Interviewer: How does a nanobody grip a helical surface where glutamates and basic side chains lie among small hydrophobic patches? That is the problem posed by this site on a YdhG-like domain-containing protein from a Bacteroidia bacterium.

The target sequence is: MNEKITDYIKNAPPGHREILEVLRGLILETVEGVVEEYKWRRPVFVKGSEFAYLRDASKHVALGFYKGHLLEDQKGLLEGEGIEMRHIKFHKLEDIDREQLKKWIAAASLG

The starting nanobody is: QVQLVESGGGLVQPGRSLRLSCAASGYTVSYYRNAWYRQAPGKQRELVASISSEGSTKYADSVKGRFTISRDNGKNTVYLQMNSLKPEDTAVYYCNVYGSNYWGQGTQVTVSS

This is the structural model for those sequences.
Amino acid sequence: MNEKITDYIKNAPPGHREILEVLRGLILETVEGVVEEYKWRRPVFVKGSEFAYLRDASKHVALGFYKGHLLEDQKGLLEGEGIEMRHIKFHKLEDIDREQLKKWIAAASLG
Amino acid sequence: QVQLVESGGGLVQPGRSLRLSCAASGYTVSYYRNAWYRQAPGKQRELVASISSEGSTKYADSVKGRFTISRDNGKNTVYLQMNSLKPEDTAVYYCNVYGSNYWGQGTQVTVSS
Repeated sequence: MNEKITDYIKNAPPGHREILEVLRGLILETVEGVVEEYKWRRPVFVKGSEFAYLRDASKHVALGFYKGHLLEDQKGLLEGEGIEMRHIKFHKLEDIDREQLKKWIAAASLG
Repeated sequence: QVQLVESGGGLVQPGRSLRLSCAASGYTVSYYRNAWYRQAPGKQRELVASISSEGSTKYADSVKGRFTISRDNGKNTVYLQMNSLKPEDTAVYYCNVYGSNYWGQGTQVTVSS
């Protein structure tokens, strides 16, 4: 486990810390051989290439996907105005749909 | 910082039981997949058992039916109950977060008559 990411999570506001830990744990258990890196001032997850990041924002936590435009999103839950990057925001633990996120995380890690 | 402290190893006779404990700090065990590995002299470290964040368990074929992984979220601790121990179970046992490079010192289990 990357110590800079552990510190990033510990330094987040209490409500955000739990969300960040749940998301980190979900990525680590979903993607075999994932590498954790701290760059661009945030947690970044790599398998071959960077596929996801976590961001502690002032009012939410974001899980982002660098090639998020390739993910299936029939409900329109992913946000982002760029060509490729998409993210989803979490304000509380109840916002985390583990089954949906596992699917996106797995798909994103493949490329 | 993450810290993992394994304990509960020892010397036991074949057929007996041991319970290993892994006290974790610096992360919340219930949010991660936790695992027990073992390494016998001259062999590679191998996965023995894991418990997912949702509580699903997996076991190596060599220990199925004899070993049980569990956790106590209140104590932030992961356990390995080892029943019907065999000489082949002799190894240093390690706990960690599955897929991570973070390793403690481990606890020695020796099964000998």

Designer: It has to cover the nonpolar patches while giving any buried polar groups a partner. The structures and binding effects here are computed, not measured, and may be mistaken. Numbering runs sequentially along each chain rather than by an antibody scheme. Every mutation is in the binder, and each variant is compared with the template, the best design so far.

Interviewer: In CDR3, Val97 rests against the target's Met1. What does p.Val97Met do?

Designer: The variant is predicted to bind much more weakly, and has no reliable placement on the target. Methionine is also hydrophobic, but may be too long for this space.

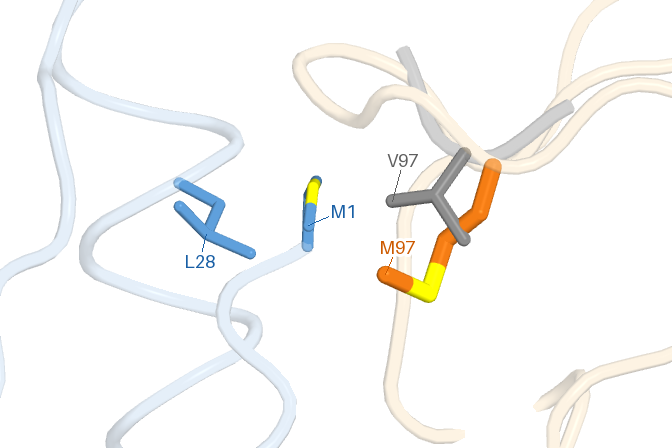
The p.Val97Met mutation near target Met1 and Leu28, with the old side chain gray, the new one orange and target residues blue. Throughout, dashed lines are the polar contacts of just the one model drawn; the text counts only contacts that most of the models share.

Interviewer: Thr28 in CDR1 hydrogen-bonds to target Glu21 through both backbone and side chain. What about p.Thr28Asn?

Designer: Predicted binding is weaker. Only the backbone bond survives, and binder Tyr98 also loses its hydrogen bond to target Glu32. Threonine's hydroxyl seems better placed for the carboxylate than asparagine's amide.

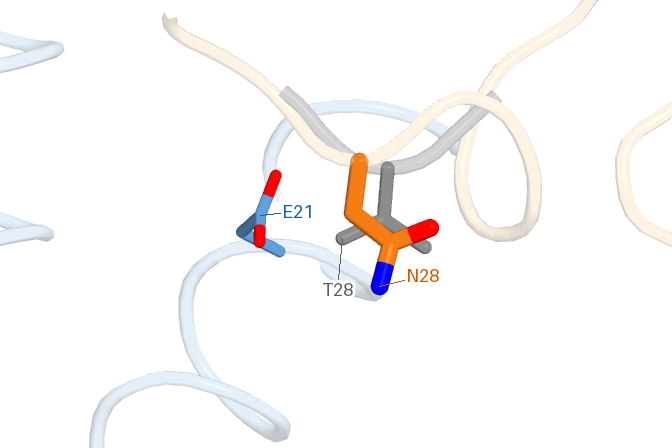
The p.Thr28Asn mutation beside target Glu21.

Interviewer: Suppose p.Thr28Asn comes with p.Ser52Thr, p.Glu54Asp and p.Asn101Ser. Glu54 in CDR2 forms a salt bridge with target Lys102 and leans on Arg98, while Ser52 and Asn101 graze target Glu29 and Met1, respectively.

Designer: That scores below the template. Asn28 again keeps only its backbone bond, the shorter Asp54 hardly reaches target Lys102, and the other replacements remain peripheral. Losing the salt bridge may matter, but p.Thr28Asn is unfavorable even alone.

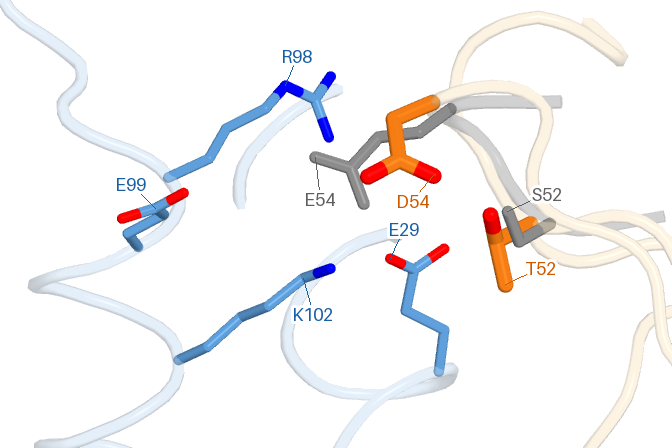
The p.Glu54Asp and p.Ser52Thr mutations with target Glu29, Arg98, Glu99 and Lys102.

Interviewer: Take p.Tyr31Gln, p.Tyr32Leu, p.Ser53Ala and p.Tyr98Phe together. What do the original residues touch?

Designer: Tyr31 covers target Glu21 and Val22. Tyr32 lies across target Met1, Arg24, Gly25 and Leu28 and hydrogen-bonds to Glu21. Ser53 bonds to target Glu29 and Arg98, and Tyr98 to target Glu32. The variant's predicted binding is far weaker, with no dependable arrangement. Every mutation removes a hydroxyl and some remove a ring, so the blame cannot be apportioned.

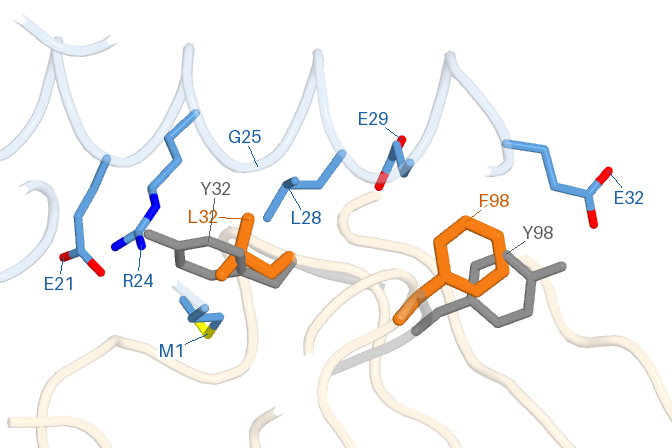
The p.Tyr32Leu and p.Tyr98Phe mutations, laid onto the template's pose, near target Met1, Glu21, Leu28 and Glu32.

Interviewer: And p.Ser53Glu alone, at the CDR2 serine that bonds to target Glu29 and Arg98?

Designer: It scores far below the template, and its position on the target is uncertain. A glutamate could in principle pair with the arginine, but here it probably brings too much bulk and negative charge beside the target's Glu29.

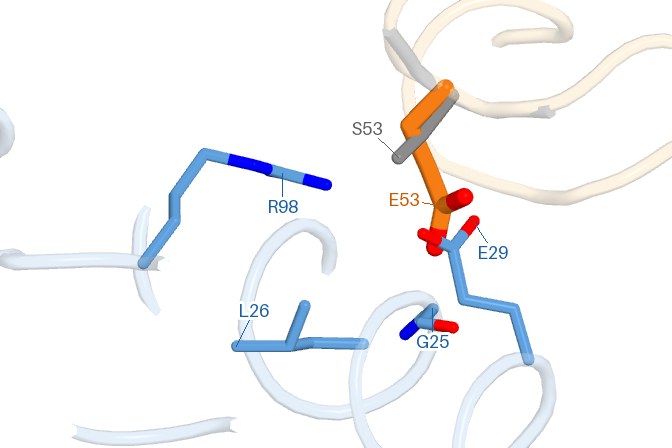
The p.Ser53Glu mutation, laid onto the template's pose, with target Gly25, Leu26, Glu29 and Arg98.

Interviewer: Glu54 pairs with target Lys102, but also sits near the like charges of target Glu29 and Glu99. How does p.Glu54Tyr fare?

Designer: It is predicted to bind more weakly. Tyrosine escapes the repulsion and hydrogen-bonds to target Lys102, but gives up the salt bridge and the contact with Arg98. Those apparently outweigh the cost of the neighboring acids.

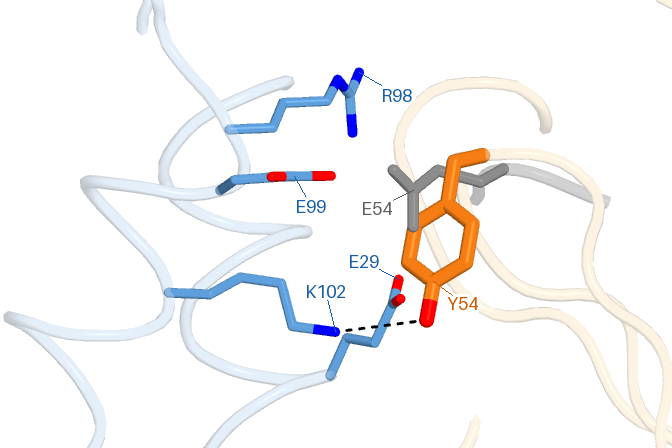
The p.Glu54Tyr mutation among target Glu29, Arg98, Glu99 and Lys102.

Interviewer: Tyr102 in CDR3 only brushes target Met1. What happens with p.Tyr102Leu?

Designer: Predicted binding is about the same, so the template stays. Leucine makes similarly faint contact, although binder Tyr98 loses its bond to target Glu32. The ring at 102 seems to contribute little.

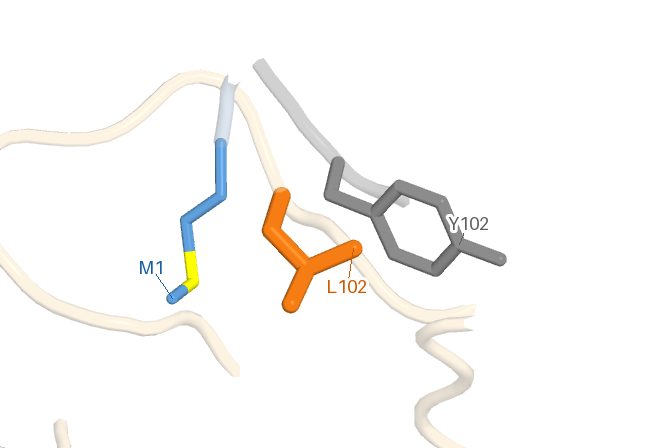
The p.Tyr102Leu mutation near target Met1.

Interviewer: Tyr27 in CDR1 lies against that same methionine. What of p.Tyr27Asp?

Designer: Predicted binding is much weaker, and no trustworthy complex emerges. A carboxylate probably sits poorly between the target's nonpolar Met1 side chain and acidic Glu21.

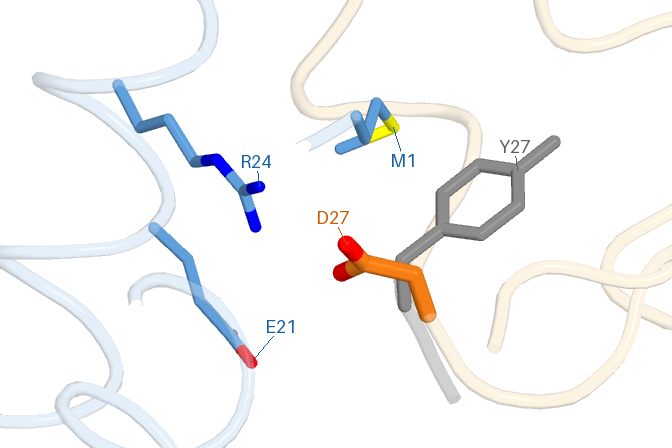
The p.Tyr27Asp mutation with target Met1, Glu21 and Arg24.

Interviewer: Does p.Val97Ile, one carbon added to the valine against target Met1, change anything?

Designer: It scores below the template. Isoleucine keeps the contact, and binder Tyr102 now settles against the methionine too, so the contacts don't explain the loss. Together with p.Val97Met, it suggests little room beyond valine.

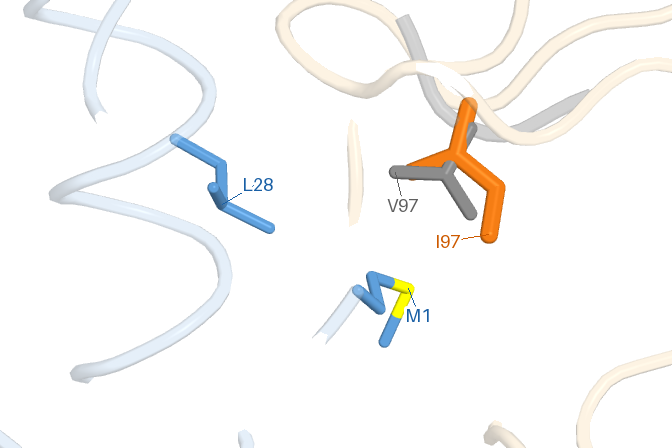
The p.Val97Ile mutation beside target Met1 and Leu28.

Interviewer: Now combine p.Thr28Asp, p.Tyr32Ser, p.Arg33Phe and p.Glu54Gln. Thr28 and Tyr32 bond to target Glu21, Arg33 lies against target Glu29, and Glu54 pairs with target Lys102.

Designer: This variant is predicted to bind far more weakly, without a credible binding position. It puts an acid near target Glu21, removes a ring and neutralizes charges that complement the target. Any of these could contribute.

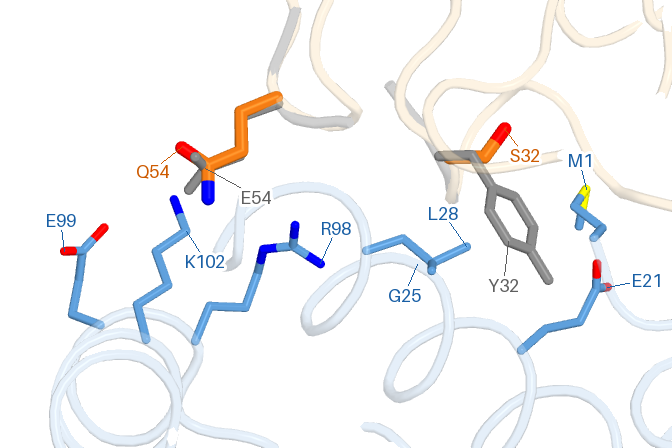
The p.Tyr32Ser and p.Glu54Gln mutations, laid onto the template's pose, near target Glu21, Leu28, Arg98 and Lys102.

Interviewer: What about p.Tyr102Asp, replacing the tyrosine that skims target Met1?

Designer: Predicted binding is stronger, and this becomes the template. Asp102 hydrogen-bonds to the backbone of target Met1, and binder Ser100 now does so too. The gain probably comes from polar bonding at the start of the target chain, which leucine's side chain cannot offer.

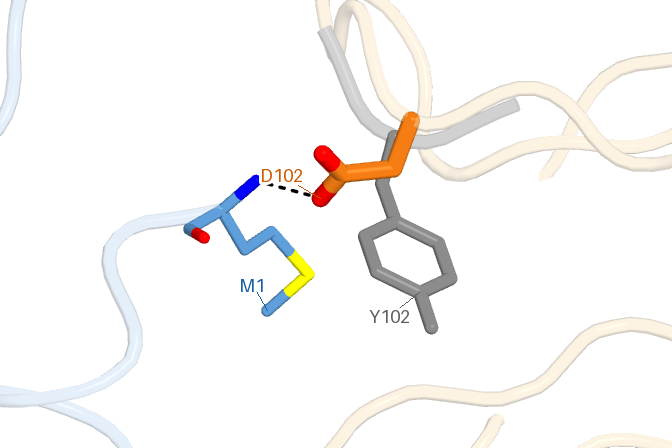
The p.Tyr102Asp mutation beside target Met1.

Interviewer: In this template, Tyr32 covers target Met1, Glu21, Arg24, Gly25 and Leu28, still bonding to Glu21. What does p.Tyr32Leu do by itself?

Designer: It scores far below the template, with no well-defined placement. Hydrophobicity alone seems insufficient. Glycine leaves a flat opening on the target helix that suits a ring, and leucine has neither that shape nor a hydroxyl.

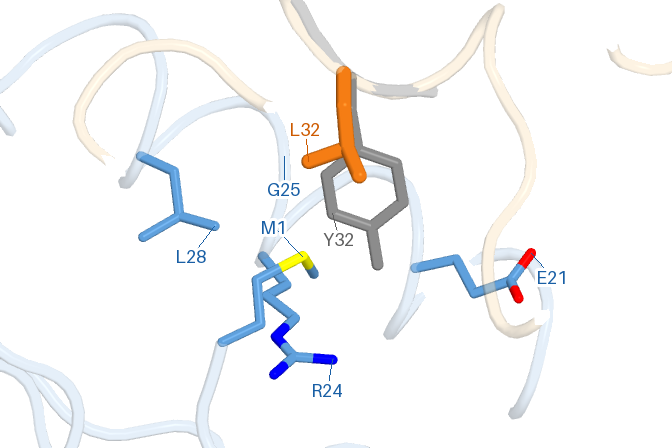
The p.Tyr32Leu mutation with target Met1, Glu21, Arg24, Gly25 and Leu28.

Interviewer: And p.Tyr32Asn, putting a polar amide over that patch?

Designer: It is predicted to bind much more weakly. Asn32 only skims target Met1, Gly25, Leu28 and Glu29. Binder Thr28 loses its backbone bond to target Glu21, although Tyr27 gains contact with the methionine. Asparagine is probably too small to cover the patch and reach the glutamate.

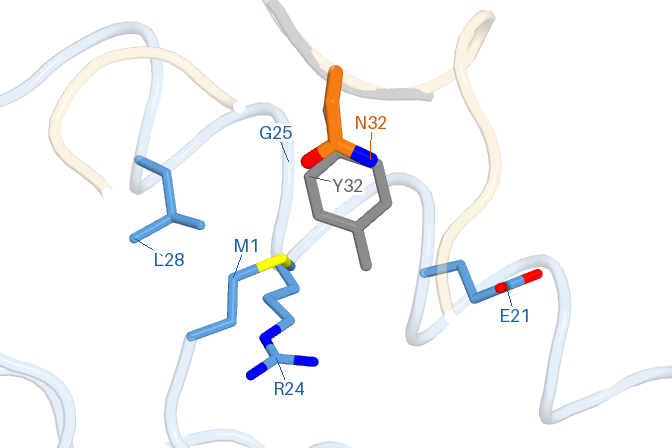
The p.Tyr32Asn mutation with target Met1, Glu21, Arg24, Gly25 and Leu28.

Interviewer: Tyr27 makes only light contact with target Met1 and Glu21 in this template. How about p.Tyr27Arg?

Designer: Predicted binding is far weaker, and the docking is unreliable. Arginine might complement target Glu21, but target Arg24 is also close. Given the aspartate result, this position seems to tolerate neither charge.

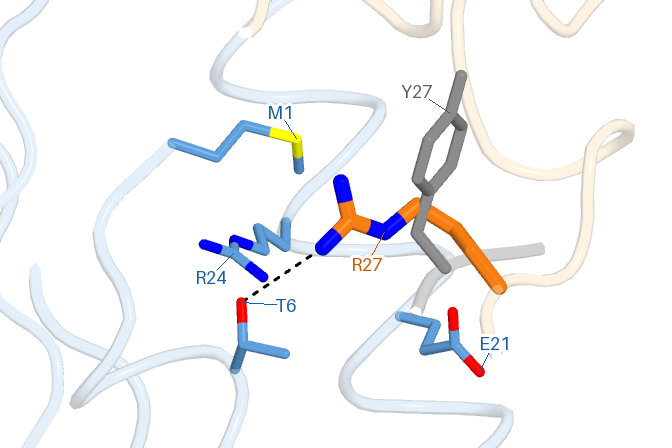
The p.Tyr27Arg mutation near target Met1, Thr6, Glu21 and Arg24.

Interviewer: Consider p.Tyr31Arg, p.Tyr32Arg, p.Ser53Asp and p.Tyr98Gln. The CDR1 tyrosines cover the target helix around Glu21, Ser53 bonds to target Glu29 and Arg98, and Tyr98 to target Glu32.

Designer: The combination scores far below the template and finds no convincing position. Adding arginines near target acids apparently does not compensate for the fitted rings and hydrogen bonds removed, though no single mutation can be blamed.

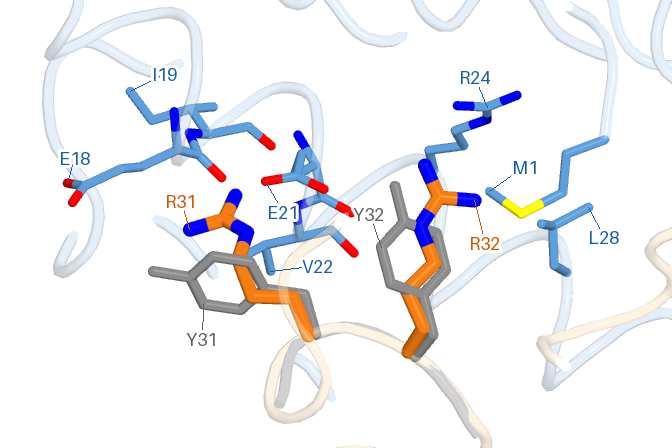
The p.Tyr32Arg and p.Tyr31Arg mutations, laid onto the template's pose, near target Glu18, Glu21, Val22 and Arg24.

Interviewer: Gly99 in CDR3 has no consistent contact with the target. What comes of p.Gly99Asn?

Designer: The variant is predicted to bind more tightly and becomes the template, retaining Asp102. Asn99 hydrogen-bonds to the backbone of target Leu28, Val31 and Gly33, and nestles against Glu32 and Val34. Binder Tyr27 also regains firm contact with target Met1. An amide both donates and accepts hydrogen bonds, which likely suits the exposed backbone where the target helix turns into a loop.

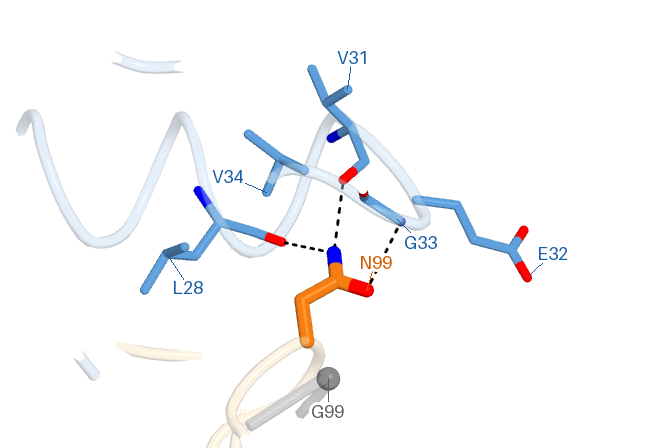
The p.Gly99Asn mutation with target Leu28, Val31, Glu32, Gly33 and Val34.

Interviewer: With Tyr27 against target Met1 again, what does p.Tyr27Met do?

Designer: It scores about level with the template, which is kept. Met27 just brushes target Glu21. Binder Asp102 loses packing against target Met1, while Glu54 is no longer close to target Glu99. Unlike the charged replacements, an uncharged, fairly bulky side chain seems acceptable.

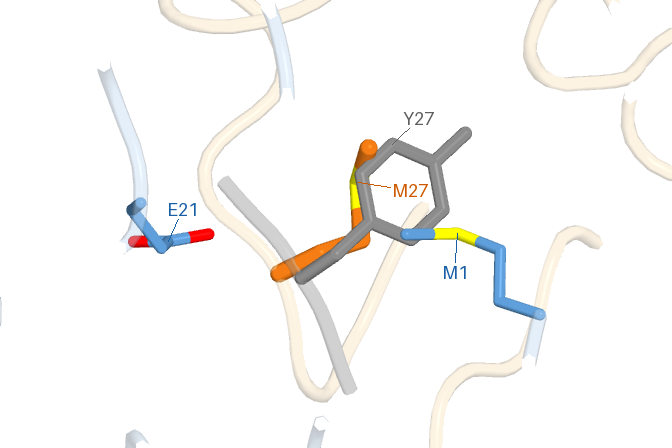
The p.Tyr27Met mutation near target Met1 and Glu21.

Interviewer: And p.Tyr32His, another ring in place of the one spanning target Met1, Glu21, Arg24, Gly25 and Leu28?

Designer: Predicted binding is weaker. His32 holds only target Met1 and Gly25, with no bond to Glu21. Binder Thr28 loses its backbone bond and Asp102 its packing, although Tyr31 gains a hydrogen bond and contact with target Glu18. Histidine costs less than leucine or asparagine did against their template, suggesting that a flat ring helps but tyrosine's reach matters too.

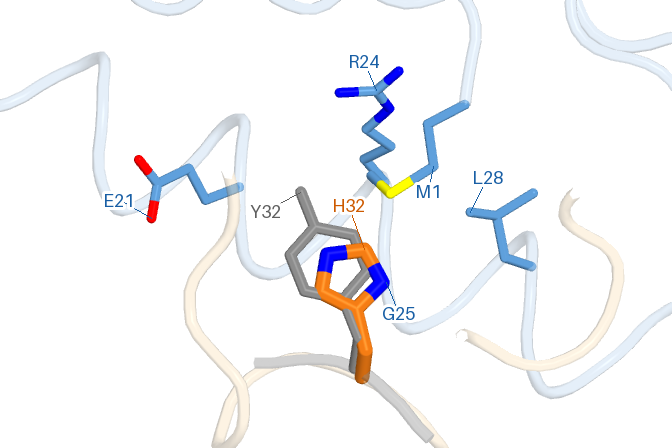
The p.Tyr32His mutation with target Met1, Glu21, Arg24, Gly25 and Leu28.

Interviewer: Take p.Gly26Ala, p.Tyr27Met, p.Arg33Lys and p.Ser100Thr. Gly26 grazes target Thr6, Arg33 now only grazes target Glu29, Tyr27 rests on target Met1, and Ser100 bonds to that methionine's backbone.

Designer: This scores above the template and replaces it. Lys33 sits against target Glu29, and Thr100 trades the backbone bond for packing with target Met1. Ala26 and Met27 only skim target Thr6 and Glu21, respectively. Binder Glu54 is no longer close to target Glu29, while Asn99 loses contact with target Val34. Closer packing and less repulsion may explain the gain, but no mutation earns individual credit, and p.Tyr27Met alone is neutral.

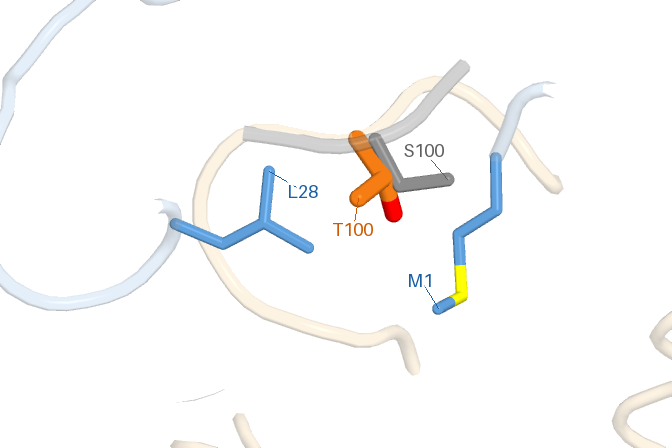
The p.Ser100Thr mutation beside target Met1 and Leu28.

Interviewer: Which design is best overall?

Designer: That one, carrying p.Gly26Ala, p.Tyr27Met, p.Arg33Lys, p.Gly99Asn, p.Ser100Thr and p.Tyr102Asp. It is predicted to bind far more tightly than the starting nanobody, with a confidently modelled interface.

Its sequence is: QVQLVESGGGLVQPGRSLRLSCAASAMTVSYYKNAWYRQAPGKQRELVASISSEGSTKYADSVKGRFTISRDNGKNTVYLQMNSLKPEDTAVYYCNVYNTNDWGQGTQVTVSS

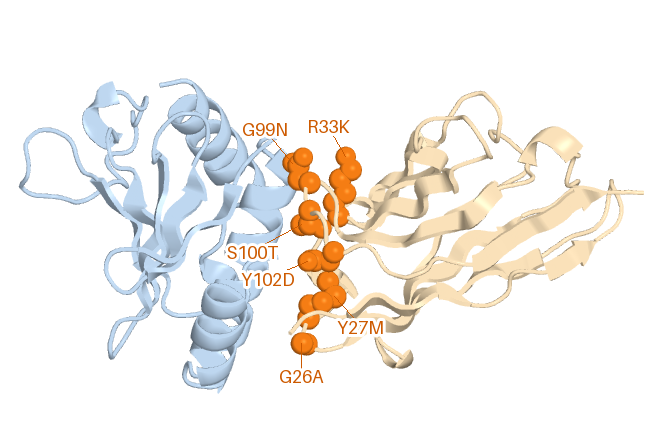
The whole final complex, with the target pale blue, the binder pale orange and side chains that differ from the start as orange spheres.

Interviewer: So what does this target want from a binder?

Designer: The predictions favor tyrosine at binder position 32, lying over target Gly25 and bonding to Glu21, supported by Thr28's hydroxyl. In CDR2 they favor a small Ser53 between target Glu29 and Arg98, and a Glu54 long enough to reach target Lys102. In CDR3 they favor compact Val97 against target Met1, with Asn99 and Asp102 bonding to exposed target backbone.

Binder Tyr31, Lys33, Tyr98 and Thr100 also make contacts, but none is tested alone. The predictions argue against charge at binder position 27, extra bulk at 97, a long acid at 53, and giving up the tyrosine at 32 or the salt bridge at 54.